# A minibinder for the phosphohistidine phosphatase SixA

A tryptophan on a β-strand, set among leucines, valines and a phenylalanine, was the landmark of the binding site on the target, the phosphohistidine phosphatase SixA from Nitrospirota. A nearby target helix added a glutamine and an arginine to this largely nonpolar surface.

Target sequence: MECILIRHGIAVERDEWEGTDENRPLTERGKKRVRQAAAGLAALGCKPTHLFTSPFVRAYDTARLLRTVICPGLKMETREELAVGAKPEQLVSMLQALPSDAVVLCVGHEPFLGEVVSLLLCGKVLLNFPIKKAGAACIEMERKDRAGQCRLCWWVPPVQLRVLGKRARMKRQREPS

Starting minibinder, 67 residues: MYEEKIPLDKKMPVEIQLKIIIKIYSSFPYSDPILIIKFYPDNPTIVIESDSKELVDKVKEEVLKLL

Computed backbone of the complex, before any changes:
């Protein structure tokens, strides 16, 4: 099973937002960069079988943009295990219940996603290496793997995802239809 | 895409994987050329991919210093 953890895109700053934190939206720049990063994930060969997101608006809208580019028509599910305040062990238990051949795209928040990475790779929450907004990490999990026995496949910053997407677009534009 | 493979004798500790990611992406922070680093556990291998042969070779040298 592959688990691709992606942090929501650039949101309106907390001190500039008068609504609830749950409803704090992506900026227009954030939406553009998420679409560009999505093209990079597609170019990496990301073909999700499951798409899960935090119910928070900035994460949910990130997941919607990712789906449009990567996996149109795939069911998108909101999960409290990805919400702000969730515990990493709950997400790990949810992932372990999925089919062994699943490719799972999870949209969430920091510091939570970094804690999940640390738990999966190290068996405890001790790593301090957060995923950047619209950046992603891929972790391979087997049902027999305990926390601390999973492997990091890749970690890609958002700038490199955007460049991968740009190159894939440019190649399509050069090919005759 | 050019690639270089660094075969390993055993599974790499996660701290070393993260040290590699941090060092390499801080040393080569620009978006051009493409630079992707992948880790494979079964025959433990680091794979470095880029549009630039020179960058792949340079990154391989830097990764080897961290092992």
């Amino acid at each position: 099973m592959e688990c691709i953890l992606i942090r929501h895109g650039i949101a309106v700053e907390r001190d500039e937002w008068e609504g609830t934190d749950e409803n704090r939206p992506l900026t227009e720049r954030g939406k553009k960069r998420v679409r560009q990063a999505a093209a990079g994930l597609a170019a990496l060969g990301c073909k999700p079988t499951h798409l899960f997101t935090s119910p928070f608006v900035r994460a949910y809208d990130t997941a919607r943009l990712l789906r449009t580019v990567i996996c149109p028509g795939l069911k998108m599910e909101t999960r409290e295990e990805l919400a702000v305040g969730a515990k990493p062990e709950q997400l790990v238990s949810m992932l372990q219940a999925l089919p062994s051949d699943a490719v799972v795209l999870c949209v969430g928040h920091e510091p939570f996603l970094g804690e999940v990475v640390s738990l999966l790779l190290c068996g405890k929450v001790l790593l301090n290496f957060p995923i950047k907004k619209a950046g992603a990490a891929c972790i391979e999990m087997e049902r027999k793997d305990r926390a601390g026995q999973c492997r990091l496949c890749w970690w890609v910053p958002p700038v490199q995802l955007r460049v991968l997407g740009k190159r894939a677009r440019m190649k399509r534009q050069r090919e005759p239809s | 895409m050019y690639e270089e493979k660094i075969p390993l004798d055993k599974k790499m500790p996660v701290e070393i994987q993260l040290k590699i990611i941090i060092k390499i992406y801080s040393s080569f922070p620009y978006s051009d050329p493409i630079l992707i680093i992948k880790f494979y556990p079964d025959n433990p291998t680091i794979v470095i991919e880029s549009d630039s042969k020179e960058l792949v070779d340079k990154v391989k040298e830097e990764v080897l210093k961290l092992l």

All structures and binding outcomes described here were calculated, and none was measured.

In the starting model, the binder's first helix laid Val14, Leu18, Ile21, Ile22 and Tyr25 across target Leu121, Leu127, Phe129, Trp155 and Pro157. The following loop made backbone hydrogen bonds to target Gln160, while binder Asp32 and Asp51 formed salt bridges with target Arg167. Phe39, in the binder's second strand, paired backbone to backbone with target Cys153. A script chose the changes, and each mutant was compared with the parent sequence, meaning the best design up to that point.

## Lys38→Asp

The binder with Lys38→Asp was predicted to underperform the parent sequence. Lys38, in the binder's second strand, had only grazed target Leu44, Cys153 and Trp154, yet the mutant could not be placed reliably on the target. Lysine's long hydrocarbon stem may have suited those nonpolar neighbours better than aspartate, which holds its charge close to the backbone. The change was dropped.

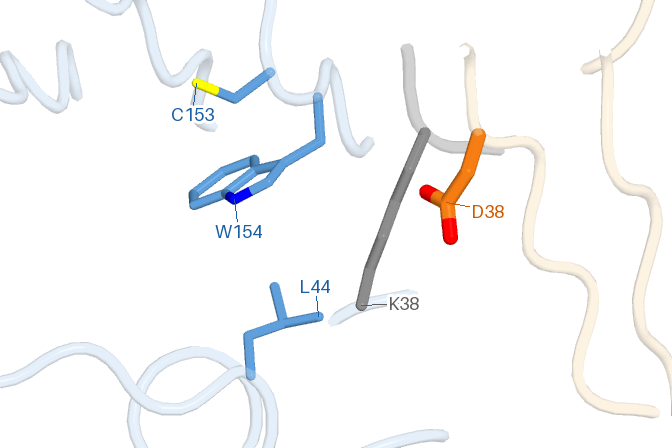
Binder Lys38→Asp beside target Leu44, Cys153 and Trp154, with the old side chain in gray, the new one in orange and target residues in blue. Here and below, any dashes link polar atoms that lie close in one sampled model; the text goes by what most predictions agree on, which may be fewer bonds.

## Pro41→Glu

Put simply, Pro41→Glu made the modelled binder stick to the target less tightly. Pro41, in the loop after the binder's second strand, had rested against target Arg151. A glutamate might have paired with that arginine, but no dependable complex emerged. Repulsion from nearby target Glu140 was one possible cause, and the longer side chain another. The parent sequence kept its proline.

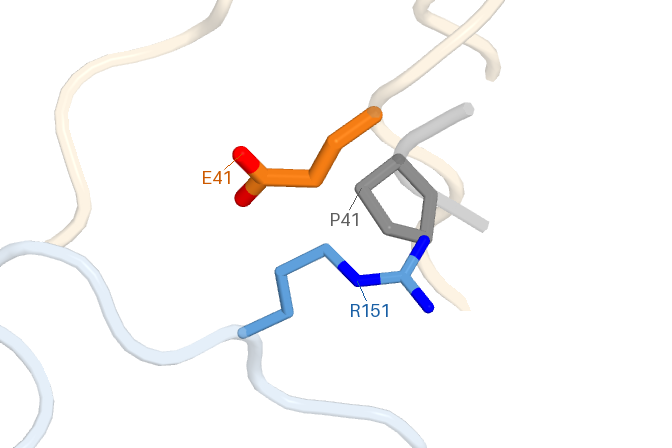
Binder Pro41→Glu next to target Arg151.

## Ile21→Phe, Ile36→Gln and Pro41→Glu

The computed verdict on Ile21→Phe, Ile36→Gln and Pro41→Glu together was greatly reduced binding. In the parent sequence, helix residue Ile21 had leaned on target Trp155, strand residue Ile36 on target Val156, and Pro41 on target Arg151. The mutant had no well-defined binding mode and was discarded. Pro41→Glu had already been unfavorable alone. The larger loss might have come from a bulky ring crowding the tryptophan or a polar amide facing the valine, but these effects were not separated.

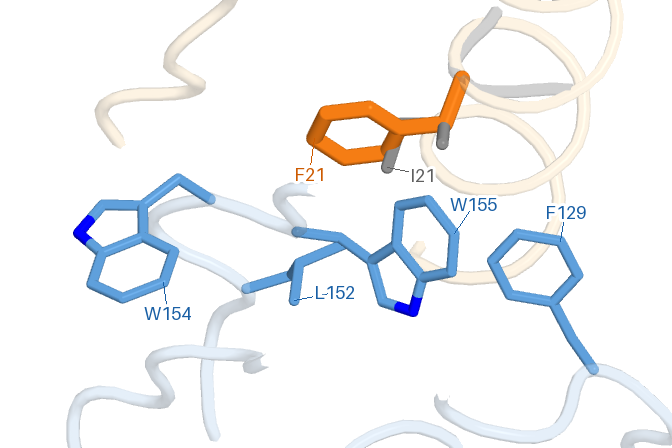
Binder Ile21→Phe, overlaid on the parent's pose, with target Phe129, Leu152, Trp154 and Trp155.

## Asp51→Gln

The binder with Asp51→Gln fell short of the parent sequence in predicted binding. From a binder loop, Asp51 had lain against target Arg167 and formed a salt bridge with it, whereas the mutant's position on the target was uncertain. Glutamine can form hydrogen bonds but has no charge, so weaker attraction to the arginine was a plausible explanation. Aspartate stayed.

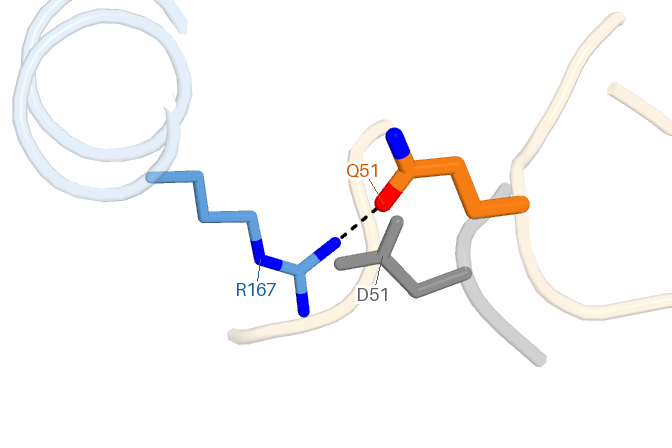
Binder Asp51→Gln next to target Arg167.

## Leu66→Met

Put simply, Leu66→Met was expected to loosen the binder's hold on the target. Leu66, in the binder's second helix, had made no lasting contact with the target, and the mutant gave no trustworthy complex. The contacts did not explain this result, and the change was not kept.

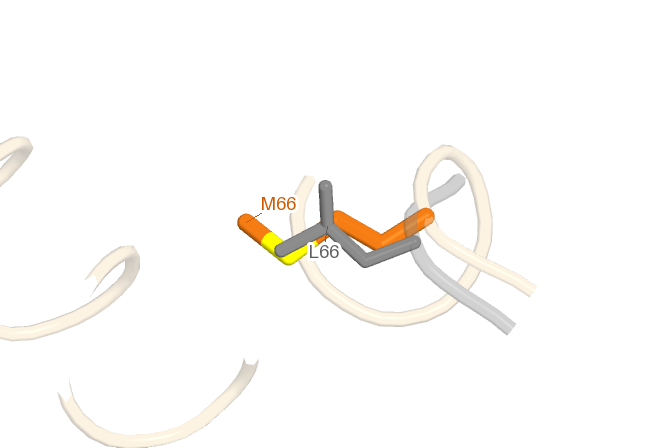
Binder Leu66→Met, overlaid on the parent's pose, with no target residue near enough to draw.

## Pro33→His

The predicted verdict on Pro33→His was greatly improved binding. Pro33, in the loop leading into the binder's second strand, had only brushed target Gln160, whereas His33 hydrogen-bonded to it through the backbone. Proline lacks an amide hydrogen and restricts the shape of a loop, so the benefit may have owed more to removing proline than to adding histidine.

Elsewhere, binder Tyr30 settled against target Pro157 and Val159, and binder Gln17 gained a hydrogen bond to the backbone of target Leu152. Binder Ile34 lost its contact with target Val163. This mutant became the parent sequence.

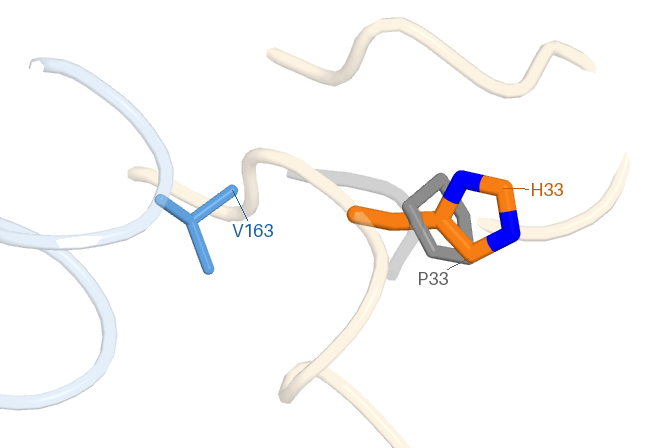
Binder Pro33→His near target Val163.

## Lys38→Val

The binder with Lys38→Val was predicted to underperform the parent sequence by a wide margin. In the new parent, strand residue Lys38 lay against target Trp154, and with valine no reliable bound arrangement was found. Valine is nonpolar and usually comfortable in strands, so neither property seemed sufficient. Together with the aspartate result, this suggested that lysine's reach, its positive charge or both mattered beside the tryptophan ring. Lysine was retained.

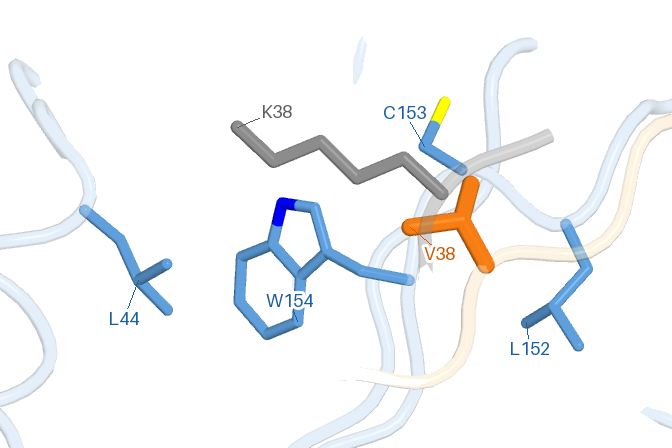
Binder Lys38→Val with target Leu44, Leu152, Cys153 and Trp154.

## Pro41→Ser

Put simply, Pro41→Ser made the modelled binder stick to the target more tightly. Serine preserved this loop position's contact with target Arg151 and added hydrogen bonds to both that arginine and target Glu140. A small, neutral hydroxyl can donate to a carboxylate and accept from an arginine, which probably explained why it suited a spot where glutamate had not. Ser41 joined His33 in the parent sequence.

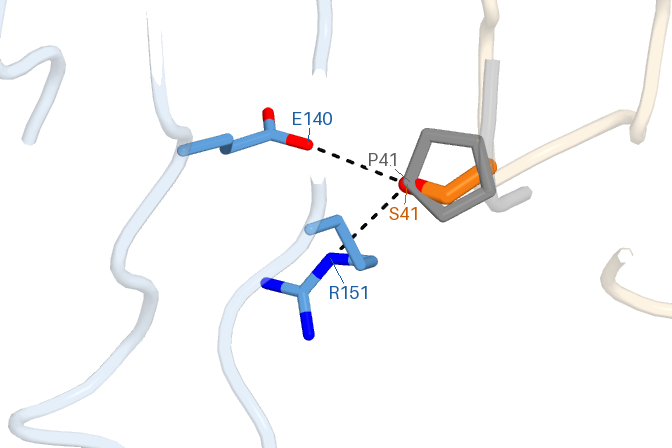
Binder Pro41→Ser with target Glu140 and Arg151.

## Leu18→Pro, Ile34→Lys and Ile37→Arg

The computed verdict on Leu18→Pro, Ile34→Lys and Ile37→Arg was sharply reduced binding. On the binder, helix residue Leu18 had nestled against target Leu127 and Phe129, and loop residue Ile34 against target Leu164 and Arg167. Strand residue Ile37 had only skimmed target Cys153 and Trp154.

The mutant could not be positioned with confidence and was set aside. Proline could have distorted the helix, and lysine would have brought a positive charge toward the target's arginine, but no single change could be blamed.

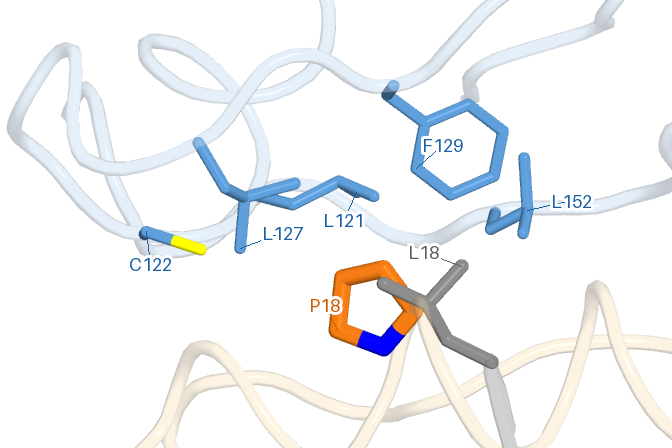
Binder Leu18→Pro among target Leu121, Cys122, Leu127, Phe129 and Leu152.

## Ile21→Leu and Tyr25→Ser

The binder with Ile21→Leu and Tyr25→Ser fell far behind the parent sequence in predicted binding. From the binder's first helix, Ile21 had contacted target Phe129 and Trp155, while Tyr25 had covered target Trp155 and Pro157. No convincing complex was obtained for the mutant. Losing the tyrosine ring was the more drastic step chemically and might have uncovered the nonpolar patch, although leucine's different branching could also have contributed. Neither change was kept.

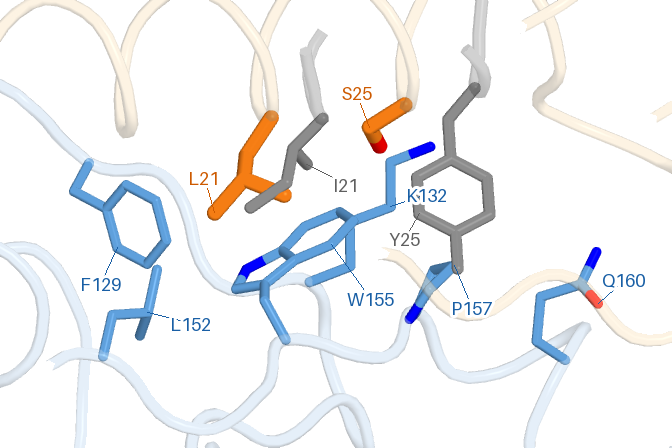
Binder Ile21→Leu and Tyr25→Ser with target residues including Phe129, Trp155, Pro157 and Gln160.

## Ile22→His and Ile34→Val

Put simply, Ile22→His with Ile34→Val was expected to tighten the binder's hold. In the binder's first helix, Ile22 had by now been only lightly touching target Phe129, and His22 made fuller contact, perhaps because a flat ring suited the phenylalanine. In the loop, Val34 kept isoleucine's contacts with target Leu164 and Arg167 and recovered the one with Val163.

Binder Tyr25 also came to rest on target Gln160. Binder Asp51 lost its salt bridge to target Arg167, so that pairing appeared dispensable in this setting, though the negative charge remained. Both changes entered the parent sequence, with their separate contributions unknown.

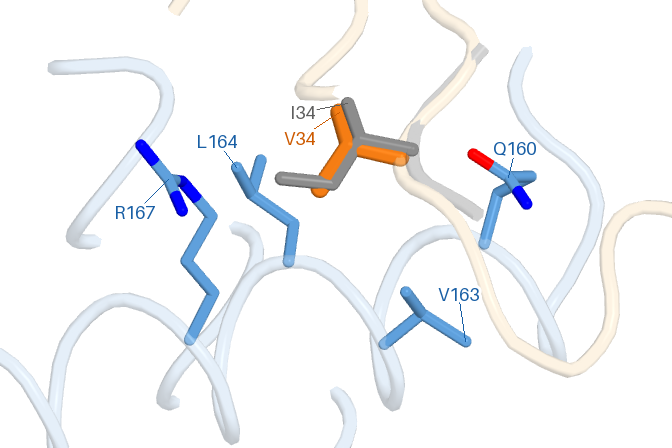
Binder Ile34→Val with target Gln160, Val163, Leu164 and Arg167.

## Gln17→Lys

The predicted verdict on Gln17→Lys was essentially unchanged binding. Like glutamine, lysine at this first-helix position lay along target Leu152 and hydrogen-bonded to its backbone, suggesting that either long donor side chain could serve. Target Arg151 lost its contact with binder Lys11 and its hydrogen bond with binder Ser41, at no evident net cost. The parent sequence kept Gln17.

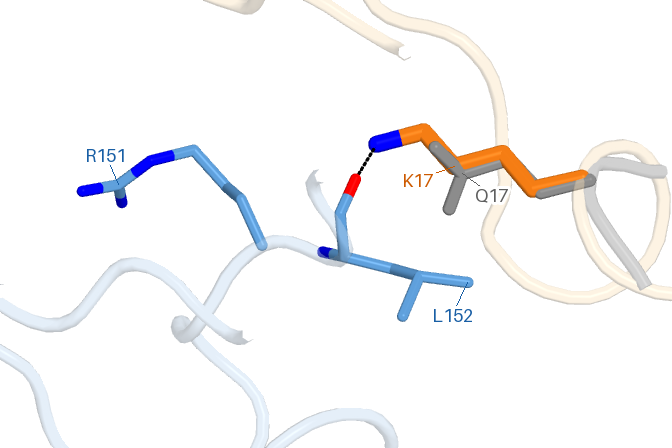
Binder Gln17→Lys beside target Arg151 and Leu152.

## Val14→Gly, Ile21→Ser and Ser31→Thr

The binder with Val14→Gly, Ile21→Ser and Ser31→Thr was predicted to outbind the parent sequence. In the binder's first helix, Val14 had pressed on target Leu121, whereas Gly14 made only glancing contact with target Leu121, Cys150, Arg151 and Leu152. Binder Ser21 still met target Trp155 but gave up isoleucine's contact with Phe129. In the binder's loop, Ser31 had grazed target Val159 and Val163, and Thr31, with its extra methyl group, sat against Val159.

The surrounding contacts shifted too. Binder Met12 gained a backbone hydrogen bond to target Arg151, binder Glu15 reached target Leu127, and binder Leu18 traded target Leu127 for Leu121. Binder Lys11 and Lys38 no longer rested on target Arg151 and Trp154, respectively. Smaller side chains may have let the helix reseat itself, but no change was tested alone. All three were carried into the parent sequence.

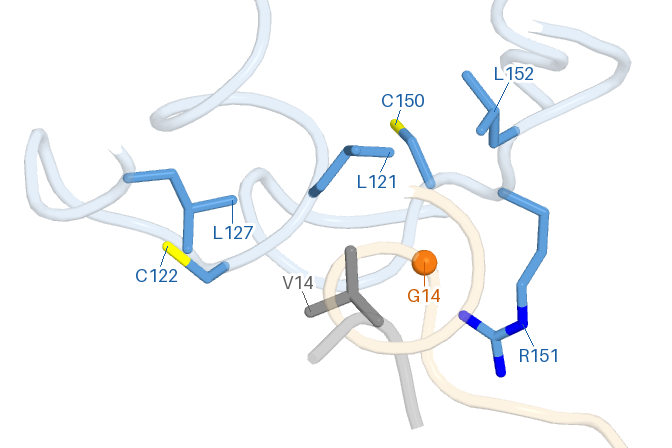
Binder Val14→Gly with target Leu121, Cys122, Leu127, Cys150, Arg151 and Leu152.

## Ile37→Leu

Put simply, Ile37→Leu left the modelled binder sticking about as tightly as before. At this position in the binder's second strand, both residues made only faint contact with target Cys153 and Trp154, so exchanging one nonpolar isomer for another probably altered little. Isoleucine stayed.

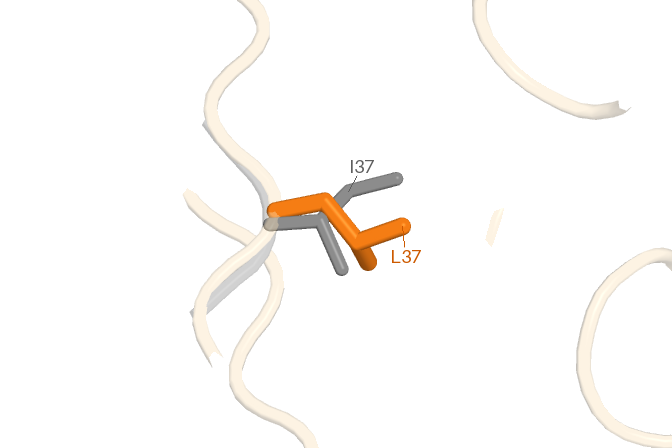
Binder Ile37→Leu, with no target residue close enough to show.

## Phe28→Tyr

The computed verdict on Phe28→Tyr was roughly unchanged binding. Neither ring at this binder loop position had a persistent contact with the target, so the added hydroxyl apparently found no partner there. The backbone hydrogen bond between binder Tyr30 and target Gln160 disappeared without a clear penalty. The change was not adopted.

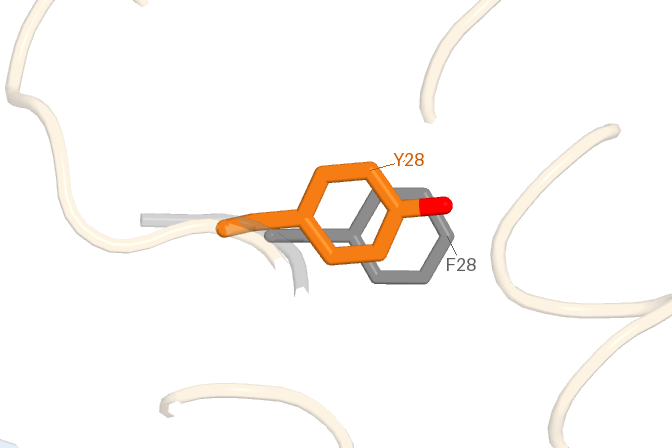
Binder Phe28→Tyr, with no target residue within drawing range.

## Lys58→Glu

The binder with Lys58→Glu approximately matched the parent sequence in predicted binding. Position 58, in the binder's second helix, did not engage the target steadily with either residue, which probably explained why a charge reversal was tolerated. The parent sequence kept lysine.

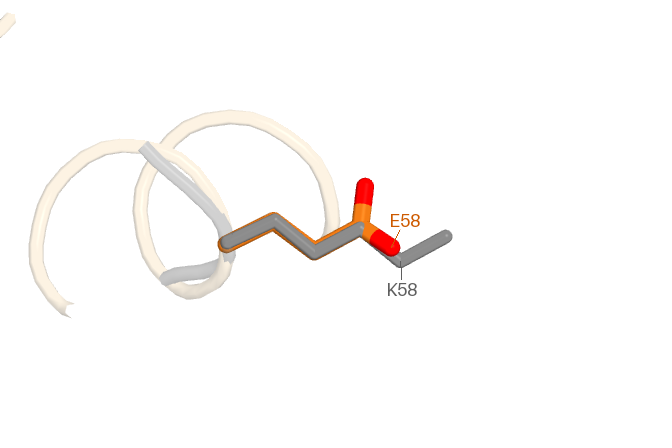
Binder Lys58→Glu, with no target residue near enough to appear.

## Phe28→Tyr and Asp57→Glu

Put simply, Phe28→Tyr with Asp57→Glu was expected to leave the binder's hold much as it was. Neither the loop position nor the second-helix position had a sustained contact with the target, before or after. Binder Tyr30 again lost its backbone hydrogen bond to target Gln160, and binder Thr31 lost its contact with target Val159. The rest of the interface seemed able to absorb these losses, and neither change was kept.

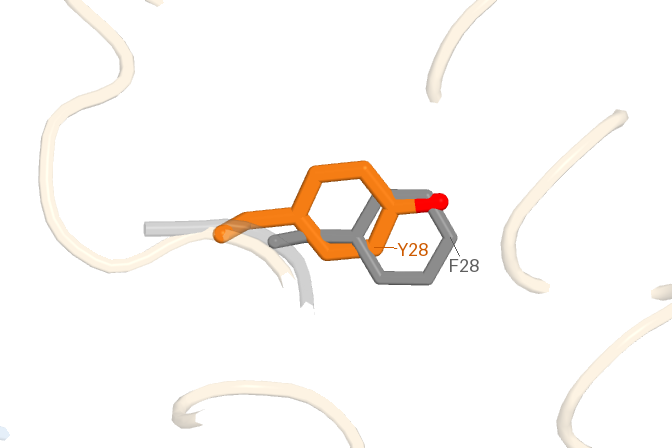
Binder Phe28→Tyr in the double mutant, with no target residue close enough to draw.

## The final design and what the target favored

The best design combined Val14→Gly, Ile21→Ser, Ile22→His, Ser31→Thr, Pro33→His, Ile34→Val and Pro41→Ser. It was predicted to bind far better than the starting design, and its interface was modelled with confidence.

Final sequence: MYEEKIPLDKKMPGEIQLKISHKIYSSFPYTDHVLIIKFYSDNPTIVIESDSKELVDKVKEEVLKLL

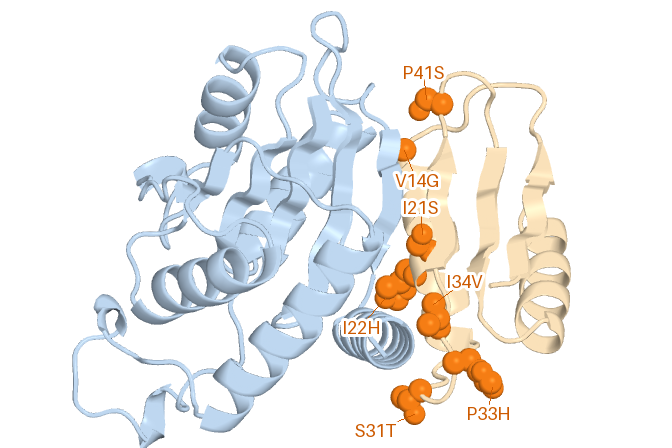
The whole final complex, with the target in pale blue, the binder in pale orange and side chains that differ from the start as orange spheres.

The predictions favored a binder helix that covered the target's nonpolar patch, with a leucine at position 18 against target Leu121, Phe129, Leu152 and Trp155, and an aromatic ring at 25 over target Trp155 and Pro157. A long hydrogen-bond donor at 17 suited the backbone of target Leu152. Small residues at 14 and 21, and histidine at 22, were favored within combinations only tested as a whole.

Along the target's helix, the models favored a binder loop that offered its backbone to target Gln160 at positions 30, 33 and 35, with histidine much preferred to proline at 33. Compact branched side chains at 31 and 34 met target Val159, Val163 and Leu164. An acid was preferred at binder position 51, whose salt bridge to target Arg167 was present again in the final model.

In the binder's second strand, the favored design kept a nonpolar Ile36 against target Leu44, Val156 and Leu164, a lysine at 38, and the backbone pairing of Phe39 with target Cys153. Just beyond, a small hydroxyl at 41 suited target Glu140.

The predictions disfavored aspartate or valine at binder position 38, glutamate at 41, glutamine at 51 and, for unclear reasons, methionine at 66. They also went strongly against combinations that included proline at 18, loss of the ring at 25, or a charged or polar residue at 34 or 36. Changes at the peripheral positions 28, 37, 57 and 58 brought no predicted gain.